Engineer: The target is a bacterial DUF2383 domain-containing protein: MATNVVSVLNDLVETSKDGEKGFRKAAEDAHDAQLKTLFLSRAEDCARGARELQDAVTALGGKPETGGSMSGALHRGWVDVKSAVTDRSDREILAECEKGEDVAKKRYHDALEKELPADVRAIVERQYQGVLQNHDRVRDLRDQYAAARH

The starting design is a 93-residue minibinder: GSEEMRRLLRAQKRVLLRKQDKLGRAYDRYEAKHDETQEKKKAVEDADEVDEEAVAEVERLQAQVRTMEVDWFAEYKKLLAEGLEHKRLTAQL

The predicted pose of the binder on its target:
């Protein structure tokens, strides 16, 4: 079947909204003020990315997705329960953020394997590069927090 | 007295940890079913021709996933409330 470009973009809107919600949750849970600030900044980046994709959907005549996925909501709820029953360290919070970024990387990679109009592809590729950079930053911070704990 | 309360809170914590483990296993089952559903949905969307049996299977799996979501959130809400209350009571000691 031919690629449904609106569907591909809306899946990435969902991914970006899940990222926004995930980083806002991480900011709420983080202990270090520097991490809270970083996580809120990343949440806003995700929100801007979602708006850019939504605008592209509208320009194609589609109806833009407005929220995250139900699977993302369950994951965040599972994180809530873990925090309520046992406390989470900043290193553990960073590790969960990295796992979330792994999902985003796969979603963007899969979208770029499909046939996309050139202007849409440029948007998705640029956002993908941002996800790669953010993943590496979160991983590096997680490692720094692990090293500081000995 | 406060020794009896500490004993009761420790017993409650063990129950909460068992409930957390059960909810985690339910989350794992949900995640597996959700991933299976998404893979089969993609296969239907990528196929050259409509396979009505495959479409029906995806719809059945989607219904199962929705049921699992409702059930999981119902248990999540109960356990979250219990966990937070346990933390509050423990902090008073």
């Amino acid at each position: 079947m031919a690629t449904n470009v609106v569907s591909v973009l809306n899946d990435l809107v969902e991914t970006s909204k899940d990222g926004e919600k995930g980083f806002r949750k991480a900011a709420e849970d983080a202990h270090d003020a520097q991490l809270k600030t970083l996580f809120l900044s990343r949440a806003e980046d995700c929100a801007r990315g979602a708006r850019e994709l939504q605008d592209a959907v509208t320009a194609l005549g589609g109806k833009p997705e407005t929220g995250g996925s139900m699977s993302g909501a369950l994951h965040r709820g599972w994180v809530d329960v873990k925090s309520a029953v046992t406390d989470r360290s900043d290193r553990e919070i960073l590790a969960e953020c990295e796992k979330g970024e792994d999902v985003a990387k796969k979603r963007y990679h899969d979208a770029l394997e499909k046939e996309l109009p050139a202007d849409v592809r440029a948007i998705v590729e640029r956002q993908y590069q941002g996800v790669l950079q953010n993943h590496d930053r979160v991983r590096d911070l997680r490692d720094q927090y692990a090293a500081a704990r000995h | 007295g406060s020794e009896e309360m500490r004993r009761l809170l420790r017993a409650q914590k063990r129950v909460l940890l068992r409930k957390q483990d059960k909810l985690g296993r339910a989350y794992d089952r949900y995640e597996a079913k959700h991933d299976e559903t998404q893979e089969k949905k993609k296969a239907v969307e990528d196929a050259d021709e409509v396979d009505e049996e495959a479409v029906a299977e995806v719809e059945r799996l989607q219904a199962q996933v929705r049921t699992m979501e409702v059930d999981w959130f119902a248990e999540y809400k109960k356990l979250l409330a219990e966990g937070l209350e346990h933390k509050r009571l423990t902090a008073q000691l």

Where do they meet?

Analyst: Binder helices 1 and 2 lie against a mostly helical stretch of the target, from M70 to T86. It offers nonpolar side chains such as L74, W78, V81 and V85, among polar ones such as H75 and D80. All structures here are models, and every effect on binding comes from a computed interface score rather than an experiment. Each variant is compared with the reference, the best design so far.

Engineer: What happens with Q20V in binder helix 1 and K87Y in helix 2?

Analyst: The variant scores below the reference. The shorter valine keeps target V85 and picks up V81, but loses W78. Tyrosine only grazes target A84, giving up lysine's hydrogen bond to the S83 backbone and salt bridge with D87. Binder K13 also lets go of target V85. Either mutation could be responsible.

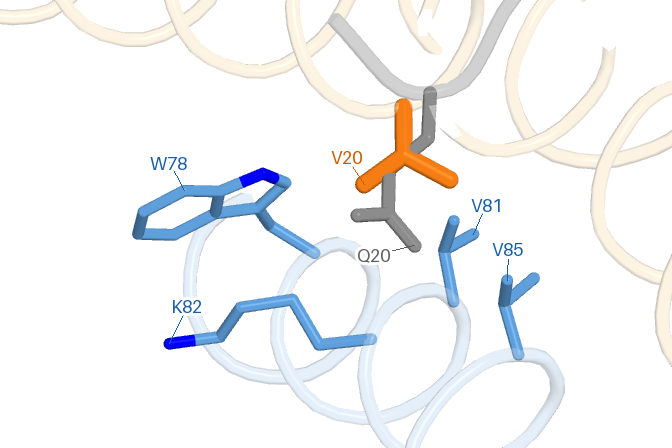
Q20V beside target W78, V81, K82 and V85, with the old side chain gray, the new one orange and target residues blue. The close-ups each come from a single predicted structure, whose polar contacts are dashed; the text counts only contacts that most of the models share.

Engineer: And Y27N with D46A, both in helix 1?

Analyst: This pair also scores lower. Y27 rests against target L74, H75 and W78, whereas the small, polar asparagine only brushes the first two. D46 has little contact to lose, so the missing ring is the likelier cause.

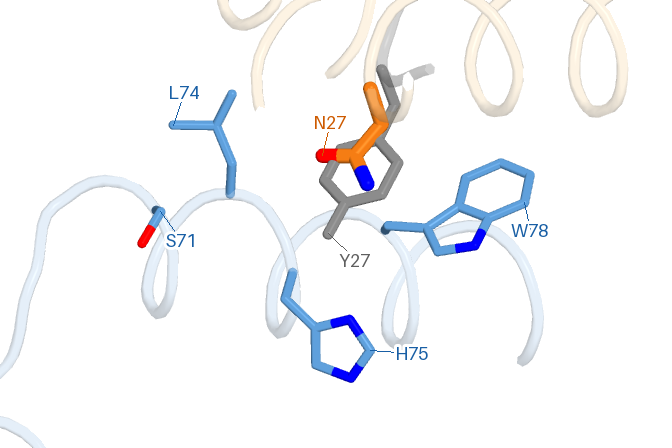
Y27N with target S71, L74, H75 and W78.

Engineer: How about Y30N in helix 1 with W72H in helix 2?

Analyst: It scores about level with the reference. Position 30 loses target S71 and nearly loses L74, while histidine keeps only L74 of tryptophan's partners L74, G77 and W78. New contacts may compensate: binder Y76 reaches target L74, and binder K42 forms a salt bridge with target D110.

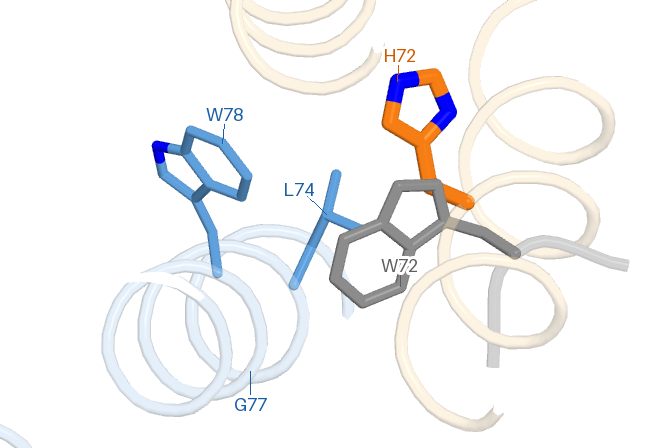
W72H with target L74, G77 and W78.

Engineer: What about D48N, in a binder loop, with F73M in helix 2?

Analyst: That variant scores above the reference and replaces it. Position 48 has no lasting target contact either way. Phenylalanine lies against target M70, A73 and L74, the flexible methionine against L74 alone. Binder L80 gains target V81, while binder Y76 loses its hydrogen bond to D80. These contacts don't readily explain the gain.

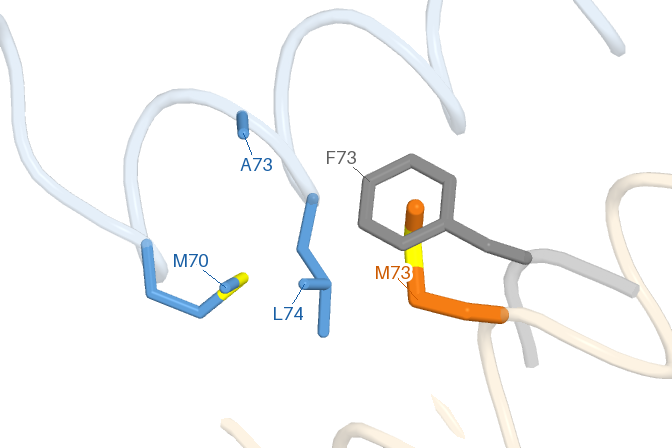
F73M with target M70, A73 and L74.

Engineer: In that same loop, what do A47L and N48S do?

Analyst: The score hardly moves, so the reference stays. A47's backbone hydrogen bond with target M1 disappears, as does binder D46's salt bridge with target K114, and position 48 still has no steady partner. Those peripheral links appear dispensable.

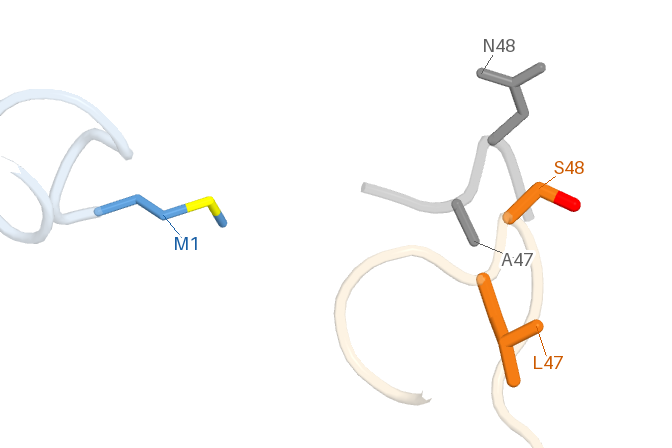
A47L and N48S with target M1.

Engineer: Suppose Y30N is paired with V44T, also in helix 1?

Analyst: The result falls below the reference. Y30's packing against target S71 and L74 vanishes, while position 44 loses only a faint touch on target M1. The tyrosine probably matters more, though its loss is tolerated alongside W72H, where other contacts appear.

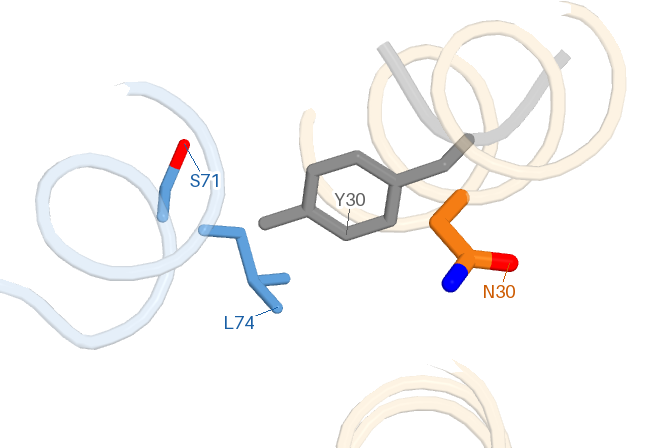
Y30N with target S71 and L74.

Engineer: And V44I with the loop mutation V50L?

Analyst: They score much like the reference. V44 only skims target M1, and neither new side chain settles against the target, so the added nonpolar bulk has no evident partner.

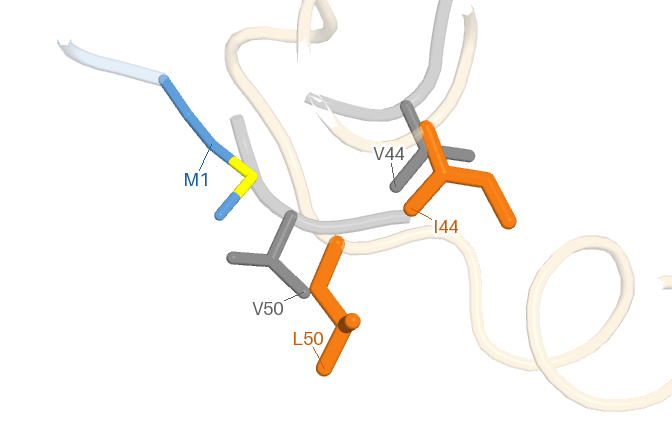
V44I and V50L with target M1.

Engineer: How does E45Y in helix 1 fare with W72Q?

Analyst: Again the score is essentially unchanged. Position 45 trades a backbone hydrogen bond with target M1 and a salt bridge with K114 for glancing contacts. Glutamine at 72 keeps only target L74, and some helix 1 packing is lost. Binder Y76 gains target L74 and W78, perhaps covering for the tryptophan.

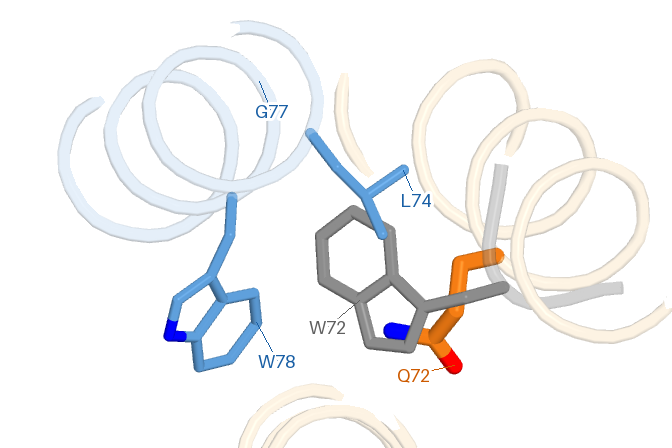
W72Q with target L74, G77 and W78.

Engineer: What about K13A in helix 1 with V50T?

Analyst: This variant scores far below the reference. K13 lies against target V85 and hydrogen-bonds to its backbone, and alanine does neither. Binder L79 loses V85 too. Position 50 has no steady contact before or after, which suggests the lysine anchors this end of the interface.

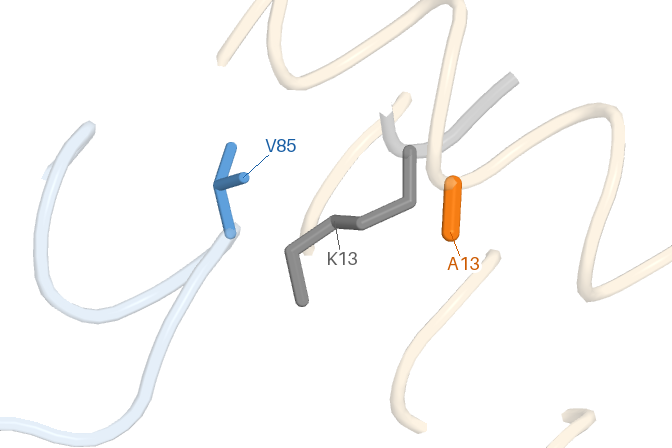
K13A with target V85.

Engineer: What comes of Q20A and H34R in helix 1, plus Y76F in helix 2?

Analyst: The score lands far below the reference, and the binder cannot be placed with confidence. In the reference, Q20 meets target W78, K82 and V85, H34 meets S71, and Y76 meets G77 and V81. Alanine would remove most of position 20's reach, but without a reliable model that explanation is tentative.

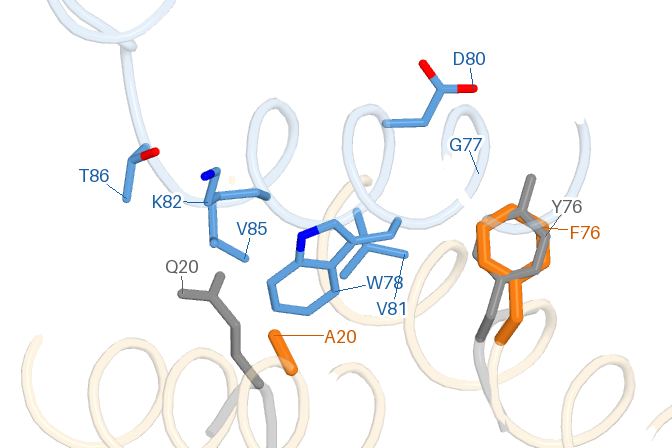
Q20A and Y76F with target G77, W78, D80, V81, K82, V85 and T86.

Engineer: And E3R with Q20M, both in helix 1?

Analyst: Together they score above the reference and are carried forward. Methionine keeps glutamine's contacts with target W78, K82 and V85, and adds V81 and T86. A long, flexible, nonpolar chain plausibly suits this patch, which also fits the lower scores with valine and alanine. Position 3 has no steady contact, although an effect of its reversed charge can't be excluded.

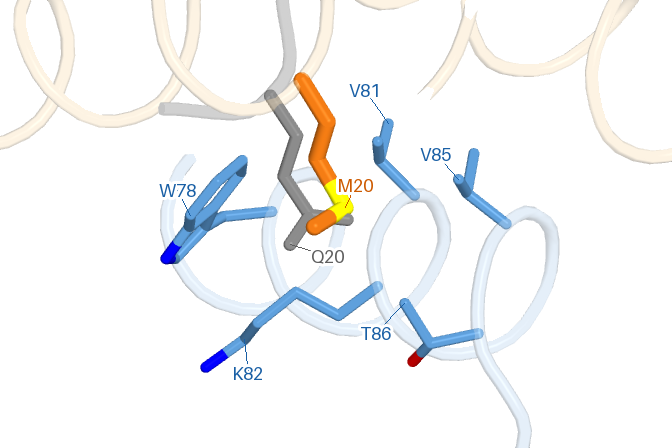
Q20M with target W78, V81, K82, V85 and T86.

Engineer: How about Y27L with G83N in helix 2?

Analyst: That scores below the new reference. Leucine retains target L74 and W78 but misses H75. Asparagine contacts target V85 and hydrogen-bonds to the A84 backbone, yet nearby binder L80 and L84 lose packing, and K87 loses its bond to target S83. Filling the space beside glycine may disturb its neighbours, or the missing ring may be the cost.

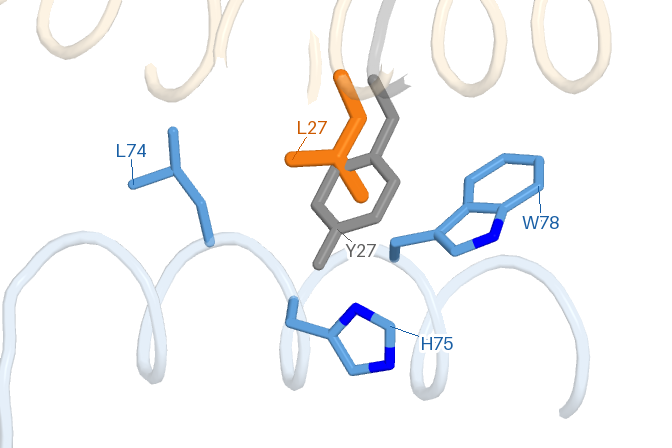
Y27L with target L74, H75 and W78.

Engineer: What do L23I and K42T do in helix 1?

Analyst: They leave the score roughly where it is. Isoleucine keeps target W78 but loses V81, and threonine drops K42's salt bridge with target D110. Neither lost contact seems essential.

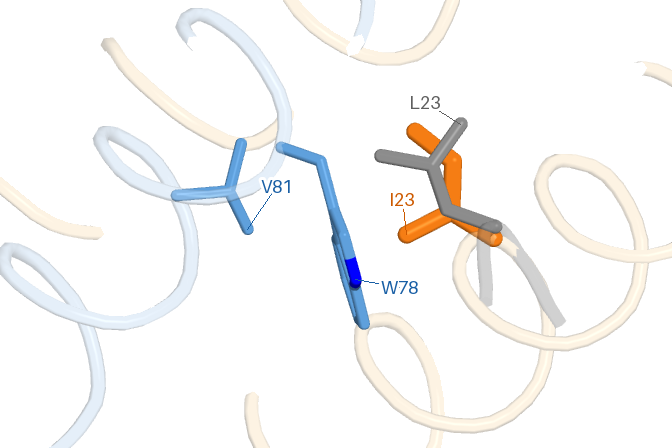
L23I with target W78 and V81.

Engineer: What if H34R is combined with W72L?

Analyst: The variant is on a par with the reference. Arginine meets target S71 as histidine does, and leucine keeps only L74. Binder Y76 again reaches target L74, and Y27 gains a hydrogen bond to H75, while L17, M20 and Y30 each shed some packing. H34R is tolerated here, so it is unlikely to explain the earlier large drop by itself.

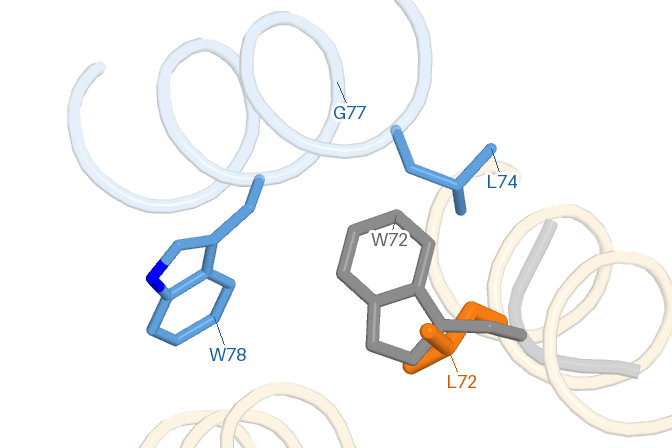
W72L with target L74, G77 and W78.

Engineer: And E69D, W72L and Y76F, all in helix 2?

Analyst: This combination scores above the reference and takes its place. Aspartate keeps glutamate's contacts with target M70 and L74. Leucine gives up G77 and W78, while phenylalanine adds L74 and W78 to tyrosine's G77 and V81. Binder Y27 hydrogen-bonds to target H75, and M73 gains A73. A smaller residue at 72 may let a ring with no hydroxyl settle into the nonpolar patch, but no mutation is isolated. Y76F's presence here also casts more suspicion on Q20A for the earlier drop.

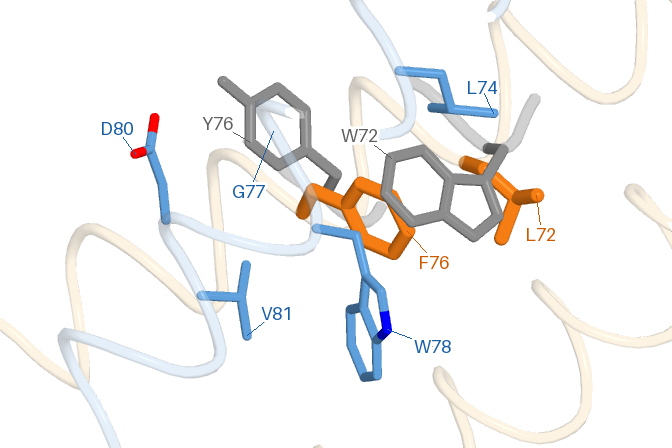
Y76F and W72L with target L74, G77, W78, D80 and V81.

Engineer: How does Y30N fare with R66W and K87N in helix 2?

Analyst: It comes in below the reference. Tryptophan packs against target M70, which arginine only grazes, but position 30 nearly loses L74. At 87, asparagine hydrogen-bonds to the target A84 backbone, replacing lysine's bond to S83 and packing on A84. The losses at 30 and 87 may outweigh the added contact.

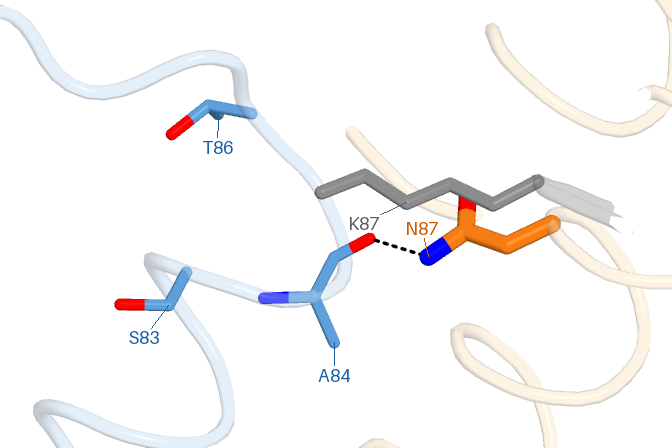
K87N with target S83, A84 and T86.

Engineer: Which design comes out best overall?

Analyst: The one carrying E3R, Q20M, D48N, E69D, W72L, F73M and Y76F. It scores far above the start, and its modelled interface is confident. Its sequence is: GSREMRRLLRAQKRVLLRKMDKLGRAYDRYEAKHDETQEKKKAVEDANEVDEEAVAEVERLQAQVRTMDVDLMAEFKKLLAEGLEHKRLTAQL

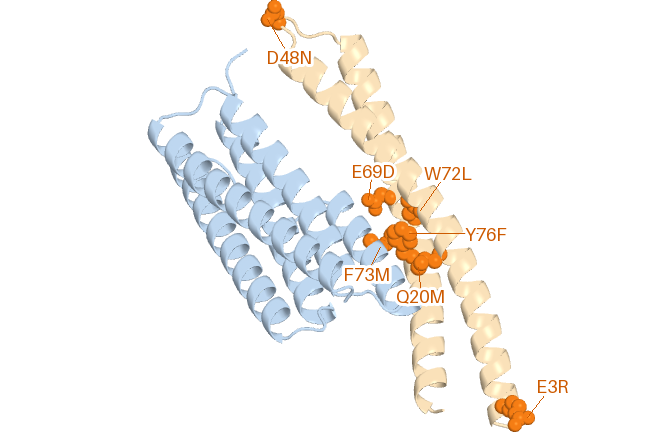
The final complex, with the target pale blue, the binder pale orange and side chains that differ from the start as orange spheres.

Engineer: So what does this target want from a binder?

Analyst: The predictions favor nonpolar cover over target L74, W78, V81 and V85. On binder helix 1, that means a long chain like methionine at 20, tyrosine at 27 reaching target H75, and probably tyrosine at 30. On helix 2, they favor phenylalanine at 76 together with D69, L72 and M73, with leucines at 79, 80 and 84 continuing along the target helix. Position 72 tolerates several side chains smaller than tryptophan. Lysines at 13 and 87 appear to secure one end through hydrogen bonds to the target backbone at V85 and S83.

They argue against short side chains at 13 and 20, removing the ring at 27, replacing K87 and possibly enlarging G83. Added bulk or salt bridges around binder positions 42 to 50 show little sign of mattering. Every mutation comes with others, so these preferences for individual positions remain inferences.